The target was a CheW-like domain-containing protein from Cyanobacteriota.

Target sequence: MLLLLFHLGDEKYAIDCKQVVEIIPQVLLKKLYQAPEYVAGVFNYRGKIVPAIDLCFIIRGDCCRRCLSTRIMMVNYPMPNGTTRYLGLVAERVTDTLYKPESELIPAELSSNSTPYLGEMIPEQQGMIQRLRVEELLSDSQRAWLLPENRSN

Starting minibinder sequence: NEEEFLEILIKIQIRSLDAIEENDNEELEKLVYILEKMIKEAKKLKEDDLEKEYKYRKEFLRGVLKENQ

In silico complex, binder last:
């Protein structure tokens, strides 16, 4: 599995690079008035308005810091109907990739109804990396609000 | 293979953002050179979507270099 690495606070996380479309500077975000706190804003991607969520808020309860390496990981978000939608994921220290054979991934033991997004653990020489399941980052109600399926396009 | 092209594209994107933030024109020029090679490889393999993405990234970095001059 080819992984995109990032931080949420002091902890290392990863997502599958197959879901990544592009890495975008945080400075391109425009905040939404009256949006829920987990919504980082919107950005323009080649003429399309794409919503972004704050992974630090979703996972830690505090927003990402405004650092140079705080970036938007734009992904293809899997929808229940089998299509994908663009979604931005704001995270800290979006700096590198890592390849790991699937045999080296440790199955999720901490995944639950309150943390369905927790995937496999990846051991490293100096700690552990937690993979996130992109498709589980939004609840059904959050997904319906942010990514309505019946778009008139 | 497709995974190798994806890894290269993502690594170029990360290095590009680092180089822009640091005003590292030497690194930006290296990345443009790498992108020119990747465009040729994508064309040989008839990977039209990847060729377009590499071209877009190259033109973006050339624009940044022009602004820095």
């Amino acid at each position: 599995m080819l992984l995109l690495l990032f931080h949420l606070g002091d902890e290392k996380y990863a997502i599958d690079c197959k879901q990544v479309v592009e890495i975008i500077p945080q400075v391109l975000l425009k905040k939404l008035y009256q949006a829920p706190e987990y919504v980082a804003g919107v950005f323009n991607y080649r003429g399309k308005i794409v919503p972004a969520i704050d992974l630090c808020f979703i996972i830690r309860g505090d927003c990402c810091r405004r650092c140079l390496s705080t970036r938007i990981m734009m992904v293809n978000y899997p929808m229940p109907n089998g299509t994908t939608r663009y979604l931005g994921l704001v995270a800290e220290r979006v700096t590198d990739t890592l390849y790991k054979p699937e045999s080296e991934l440790i199955p999720a033991e901490l995944s639950s109804n309150s943390t369905p997004y927790l995937g496999e653990m990846i051991p490293e020489q100096q700690g552990m990396i937690q993979r996130l399941r992109v498709e589980e980052l939004l609840s059904d109600s959050q997904r319906a609000w942010l990514l309505p399926e019946n778009r008139s396009n | 293979n497709e995974e190798e092209f994806l890894e290269i594209l993502i690594k170029i994107q990360i290095r590009s953002l680092d180089a822009i933030e640091e005003n590292d024109n030497e690194e930006l020029e290296k990345l443009v050179y790498i992108l020119e090679k990747m465009i040729k490889e994508a064309k040989k393999l008839k990977e039209d979507d990847l060729e377009k993405e590499y071209k877009y990234r190259k033109e973006f970095l050339r624009g940044v270099l022009k602004e820095n001059q």

All structures and outcomes were computed rather than measured, with each effect judged by comparing predicted interfaces.

Trial 1 put glutamine in place of binder Asp18, which formed a salt bridge with target Arg71. The variant ranked worse than the parent sequence, here the starting design. Gln18 only grazed the arginine, suggesting that a neutral amide could not stand in for the charge pair.

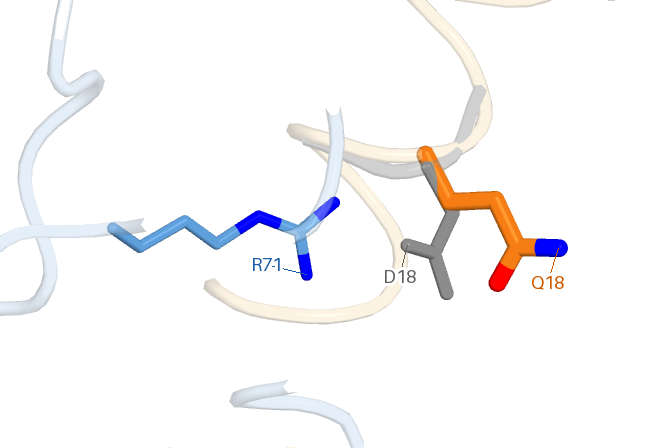
Glutamine in place of Asp18 near target Arg71, with the old side chain gray, the new one orange and the target's residues blue. The close-ups each come from a single predicted structure, whose polar contacts are dashed; the description keeps to bonds found in a majority of the models.

Trial 2 tested asparagine in place of Tyr56, which rested against target Arg46 from the binder's third helix. The ranking was essentially unchanged, and the parent sequence was kept. Asn56 hardly reached the arginine, so the aromatic contact probably contributed little.

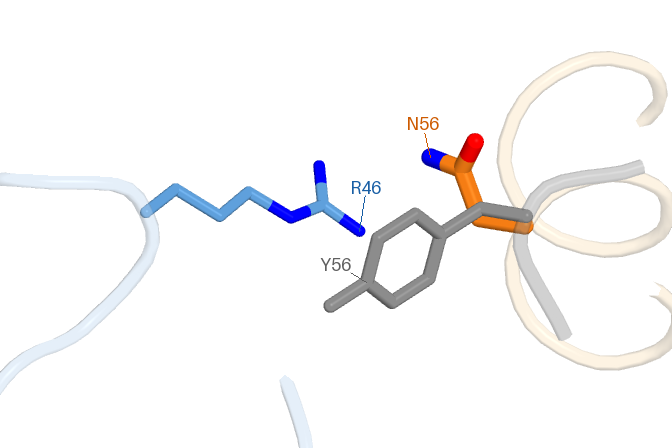
Asparagine in place of Tyr56, shown with target Arg46.

Trial 3 introduced glutamate in place of Leu6, a first-helix residue lying against target Cys17 and Lys18. The calculation disfavored it. Glu6 found no stable partner, and binder Glu3 and Ile10 lost contact with target Leu2 and Thr97, respectively. The nonpolar leucine may have helped seat this end of the helix.

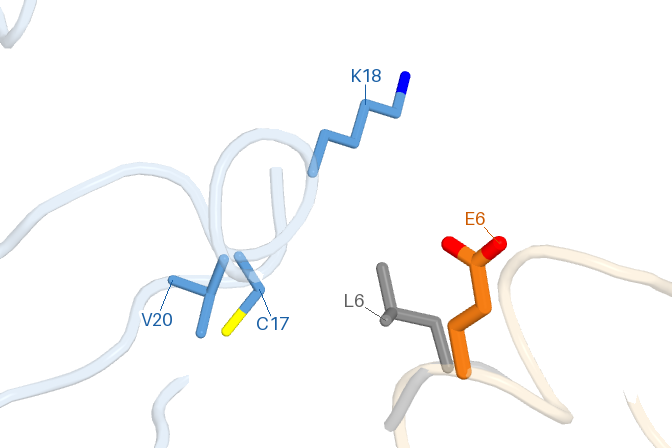
Glutamate in place of Leu6, with target Cys17, Lys18 and Val20.

Trial 4 combined methionine in place of Leu17, which touched target Ile23, Pro25 and Arg71, with aspartate in place of Tyr56, beside target Arg46. The variant was predicted to bind far more weakly. Met17 kept the same partners, while Asp56 formed a salt bridge with Arg46 and binder Lys52 came close to that arginine. Repulsion between these positive charges may have contributed, but the contacts did not clearly explain so large a loss.

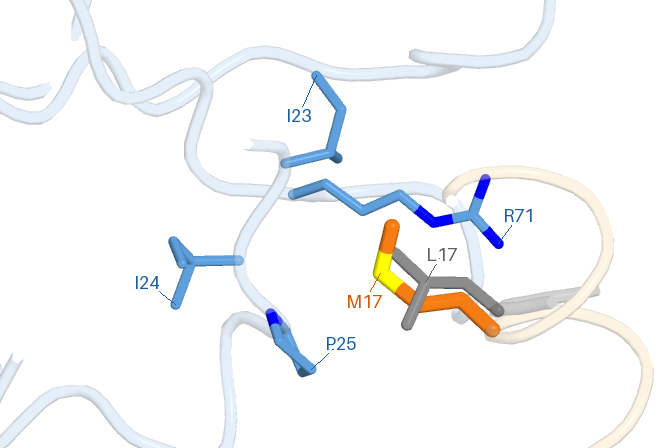
Methionine in place of Leu17, with target Ile23, Ile24, Pro25 and Arg71.

Trial 5 put tyrosine in place of Gln13 and glutamate in place of Leu17. The glutamine touched target Glu22 and hydrogen-bonded to the backbone of target Ile23, a residue the leucine also contacted. This pair ranked far worse. Tyr13 bonded to the target Val21 backbone instead, Glu17 lost the Ile23 contact, and binder Lys11 left target Thr97. A charge in the partly nonpolar site around position 17 was a plausible cost, although it was not tested alone.

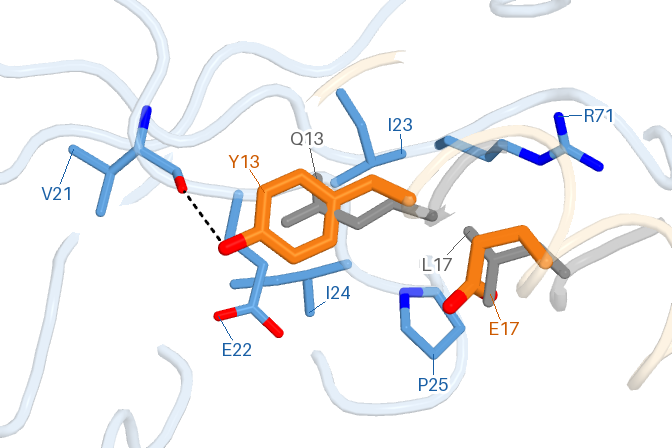
Tyrosine in place of Gln13 and glutamate in place of Leu17, with target Val21 through Pro25 and Arg71.

Trial 6 paired arginine in place of Gln13 with lysine in place of Arg57. Both original residues met target Glu22, the latter through a salt bridge. Predicted binding stayed about level, and neither change was kept. Both new residues formed salt bridges with Glu22, and Arg13 bonded to the target Val21 backbone. Lost packing against target Leu2 and Thr97 may have offset any gain.

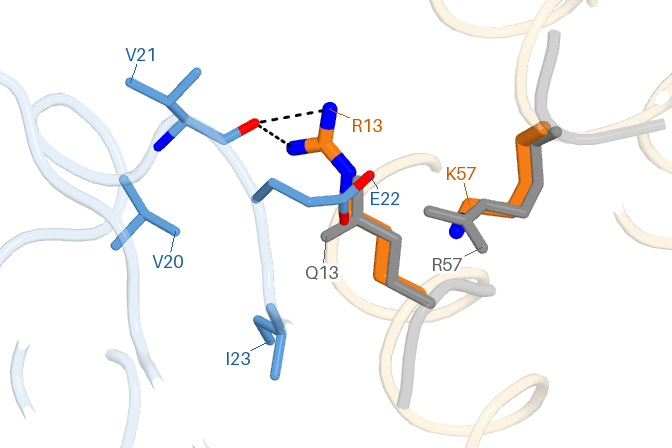
Arginine in place of Gln13 and lysine in place of Arg57, with target Val20 through Ile23.

Trial 7 used methionine in place of Glu7, which touched target Leu2, and phenylalanine in place of Tyr56, next to target Arg46. The result was a poorer predicted binder. Both replacements kept those partners, although binder Glu21 lost contact with target Leu68. The contacts offered no clear explanation.

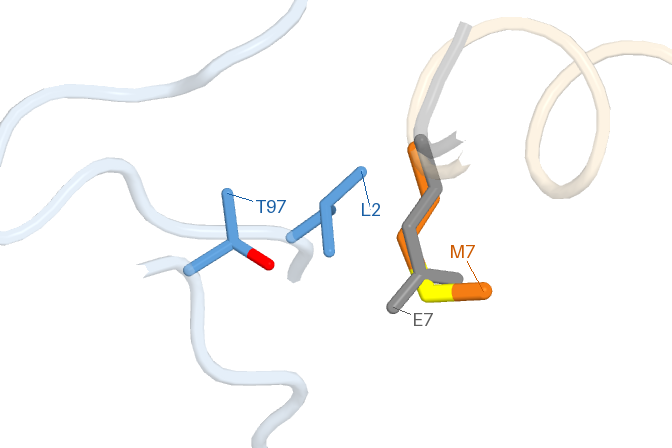
Methionine in place of Glu7, with target Leu2 and Thr97.

Trial 8 tested tyrosine in place of Ile10, which sat among target Cys17, Val20 and Thr97. The change was strongly disfavored by the calculation. Tyr10 hydrogen-bonded to the Cys17 and Val20 backbones but lost Thr97, and binder Glu3, Leu6 and Lys11 also gave up packing. The bulky ring probably disturbed the fit of the surrounding helix.

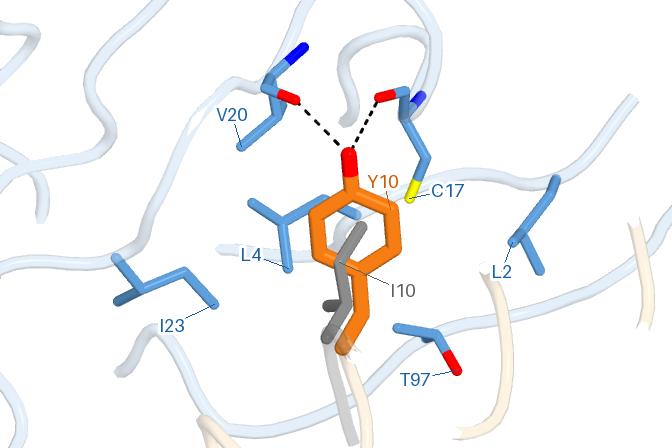
Tyrosine in place of Ile10, among target residues including Cys17, Val20 and Thr97.

Trial 9 put arginine in place of Gln13 and lysine in place of Leu17, replacing residues that together contacted target Glu22, Ile23, Pro25 and Arg71. The variant ranked far worse. It could not be placed reliably on the target, so its contacts were unknown. Because Arg13 had been tolerated in trial 6, a positive lysine near target Arg71 was the likelier cause.

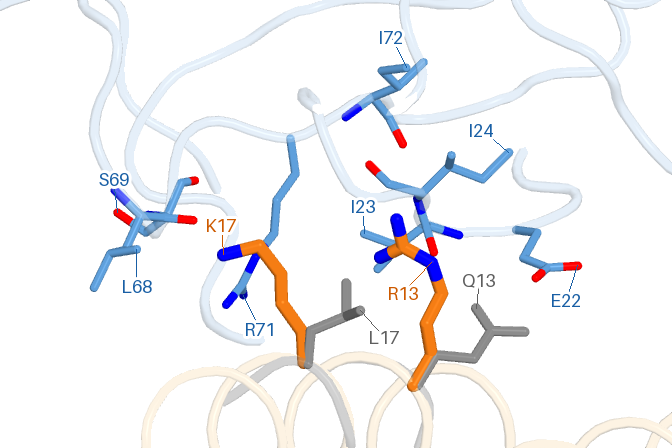
Arginine in place of Gln13 and lysine in place of Leu17, overlaid on the pose of the parent sequence, with target residues including Glu22, Ile23 and Arg71.

Trial 10 introduced methionine in place of Ile10 and aspartate in place of Glu21. The isoleucine contacted target Cys17, Val20 and Thr97, while the glutamate touched target Leu68 and formed a salt bridge with target Arg71. Predicted to bind more tightly, this variant became the parent sequence. Met10 retained Val20 and Thr97, and Asp21 preserved the glutamate's interactions. Binder Glu3 now reached target Tyr99, binder Leu6 reached target Leu2, and the binder Leu17 backbone hydrogen-bonded to Arg71. A flexible methionine, a shorter acid or both may have let the helix settle more closely.

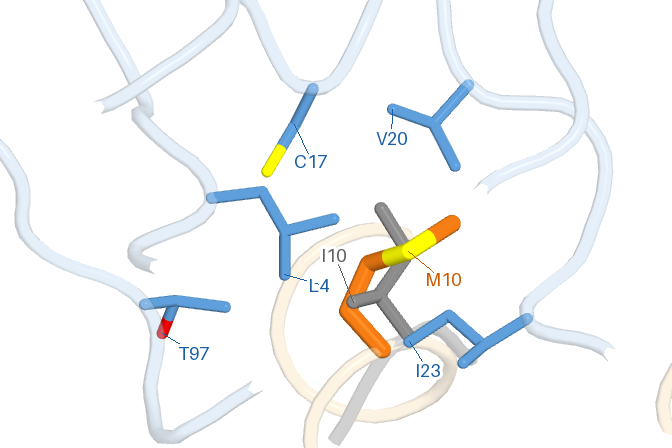
Methionine in place of Ile10, with target Leu4, Cys17, Val20, Ile23 and Thr97.

Trial 11 combined tryptophan in place of Glu7, which touched target Leu2 and hydrogen-bonded to target Thr97, with tyrosine in place of Met10, which lay against target Val20 and Thr97. This was a much poorer predicted binder. Trp7 maintained the glutamate's contacts, but Tyr10 again traded Thr97 for backbone bonds, and binder Glu3 and Leu6 lost packing. The resemblance to trial 8 pointed toward the tyrosine without clearing the tryptophan.

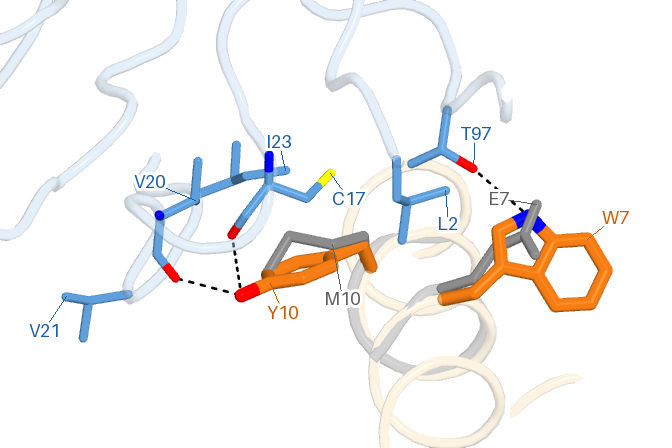
Tryptophan in place of Glu7 and tyrosine in place of Met10, with target residues including Leu2, Cys17, Val20 and Thr97.

Trial 12 put asparagine in place of Leu17, which lay against target Ile23, Pro25 and Arg71. The calculation favored the change, and it was carried forward. Asn17 kept the Pro25 and Arg71 interactions and hydrogen-bonded to the Ile23 backbone. Binder Arg57 also bonded to that backbone, and binder Phe60 met Pro25, although binder Glu53 approached the like-charged target Glu22. The short amide appeared to satisfy an exposed backbone group on the target strand while letting the third helix approach.

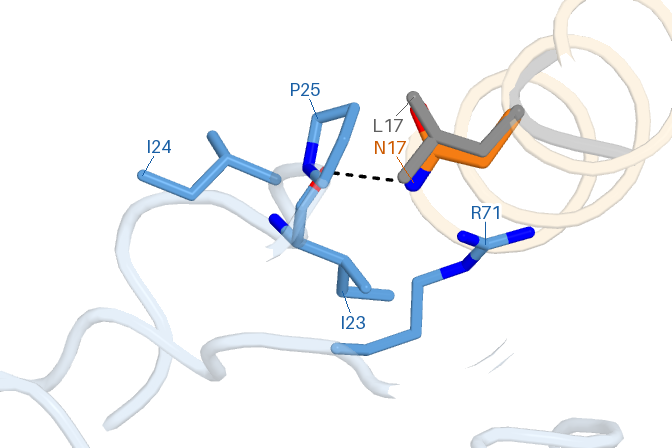
Asparagine in place of Leu17, with target Ile23, Ile24, Pro25 and Arg71.

Trial 13 tested aspartate in place of Glu3, which touched target Leu2 and Tyr99, with glutamine in place of Asn17, which bonded to target Ile23 and Arg71. The variant ranked far worse. Asp3 made only glancing contacts, Gln17 lost the hydrogen bonds, and binder Arg57 and Phe60 let go of target Ile23 and Pro25. Side-chain length may have mattered at either position.

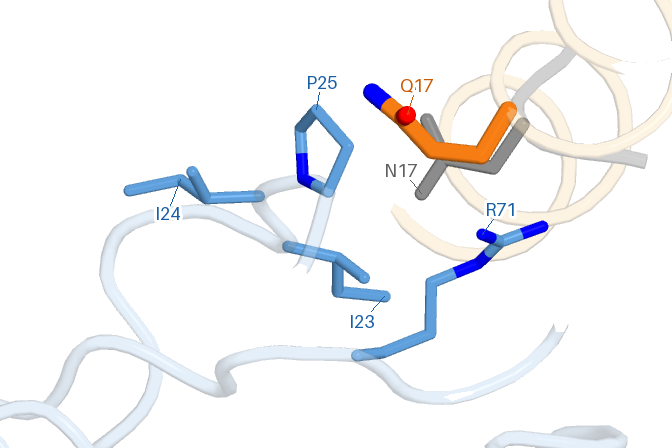
Glutamine in place of Asn17, with target Ile23, Ile24, Pro25 and Arg71.

Trial 14 again put glutamine in place of Asn17, the partner of the target Ile23 backbone, now with glutamate in place of Tyr56, beside target Arg46. Predicted binding was much weaker. Glu56 formed a salt bridge with Arg46 and Gln17 kept its backbone bond to target Arg71, but binder positions 17 and 57 lost their bonds to Ile23, and binder Phe60 left target Pro25. These recurring losses suggested that glutamine was too long for the site.

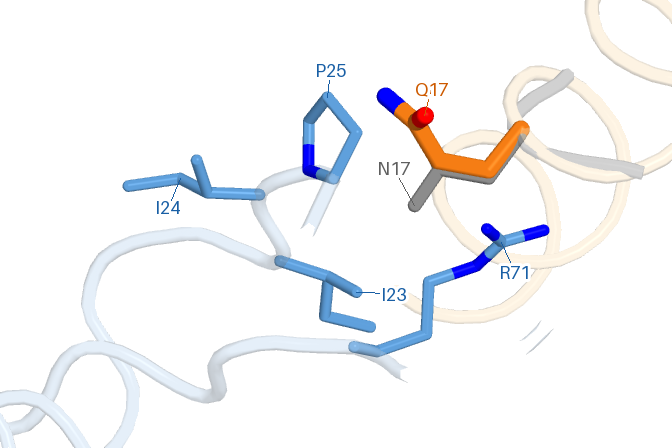
Glutamine in place of Asn17, beside target Ile23 through Pro25 and Arg71.

Trial 15 paired arginine in place of Glu7 with leucine in place of Asn17, replacing residues that hydrogen-bonded to target Thr97 and Ile23, respectively. The combination was disfavored by the calculation. Arg7 touched only target Leu2, and binder Lys11 lost its own bond to Thr97. Leu17 packed broadly, but neither it nor binder Arg57 bonded to Ile23. The loss was consistent with undoing trial 12, leaving the part played by Arg7 uncertain.

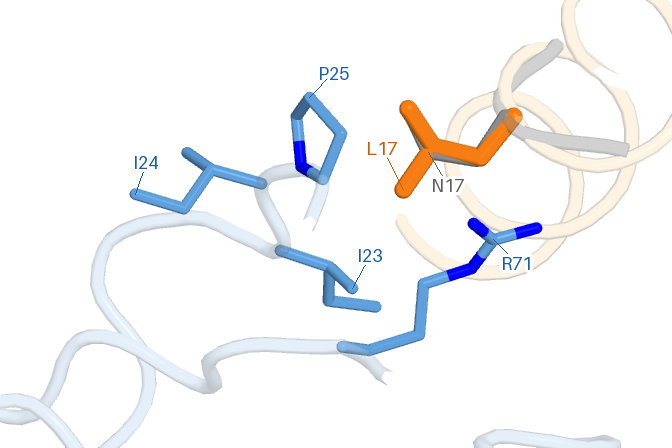
Leucine in place of Asn17, with target Ile23, Ile24, Pro25 and Arg71.

Trial 16 used glutamine in place of Glu3, which contacted target Leu2 and Tyr99, and asparagine in place of Glu53, which paired with target Arg46 but lay near target Glu22. The variant ranked about equally and was not retained. Gln3 kept the packing, Asn53 only brushed target Val21, and binder Glu59 took up a salt bridge with Arg46, possibly compensating for the one removed.

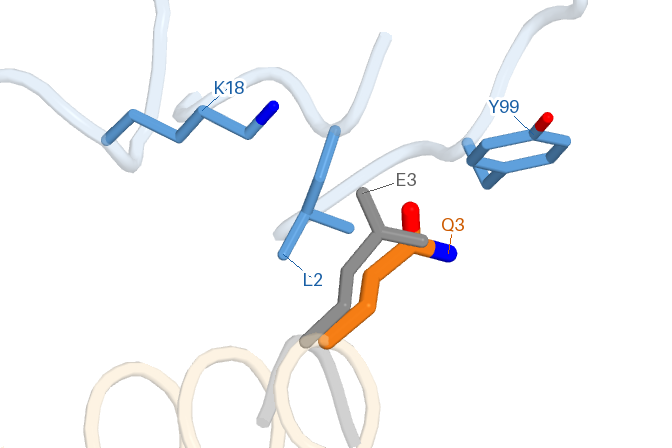
Glutamine in place of Glu3, with target Leu2, Lys18 and Tyr99.

Trial 17 put tyrosine in place of Gln13, which touched target Glu22 and Ile23 and bonded to the latter's backbone, and serine in place of Asp48, which had no lasting target contact. The variant was a better predicted binder, and both changes were kept. Tyr13 lay against Glu22 and Ile23 and hydrogen-bonded to the target Val21 backbone, while Ser48 found no partner. Binder Met10 gained contact with target Cys17, although binder Ile14 lost some packing and binder Lys11 its bond to target Thr97. The tyrosine was the likelier contributor, but it was not isolated. Its presence here suggested that the loss in trial 5 arose from Glu17 or from the different parent sequence.

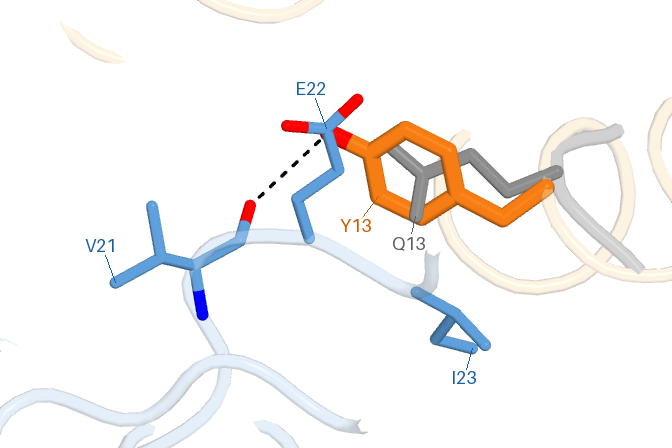
Tyrosine in place of Gln13, with target Val21, Glu22 and Ile23.

This design, carrying Met10, Tyr13, Asn17, Asp21 and Ser48, was the best overall. It ranked far better than the starting design, and its interface was predicted with confidence.

Final sequence: NEEEFLEILMKIYIRSNDAIDENDNEELEKLVYILEKMIKEAKKLKESDLEKEYKYRKEFLRGVLKENQ

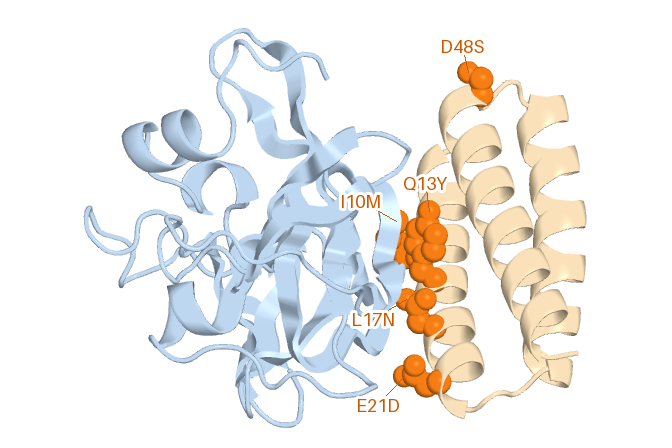
The whole final complex, with the target pale blue, the binder pale orange and side chains differing from the start as orange spheres.

Overall, the predictions favored a binder whose first helix carried most of the interface. At one end, they favored nonpolar Leu6 and Met10 against target Leu2, Cys17 and Val20, with binder Glu7 bonding to target Thr97. In the middle, they favored side chains that reached the backbone of the target strand: a short amide at position 17 and, alongside it, probably tyrosine at 13. At the other end, the preferred design faced target Arg71 with acids at 18 and 21. Binder Arg57 and Phe60 added support from the third helix, whereas Tyr56, and Glu3 and Glu53 together, tolerated neutral amides. The calculations argued against glutamate at 6, tyrosine at 10 and loss of the charge at 18. On the evidence of paired changes only, they also argued against long or charged side chains at 17, and acids at 56 did not rescue the variants that carried them despite forming salt bridges.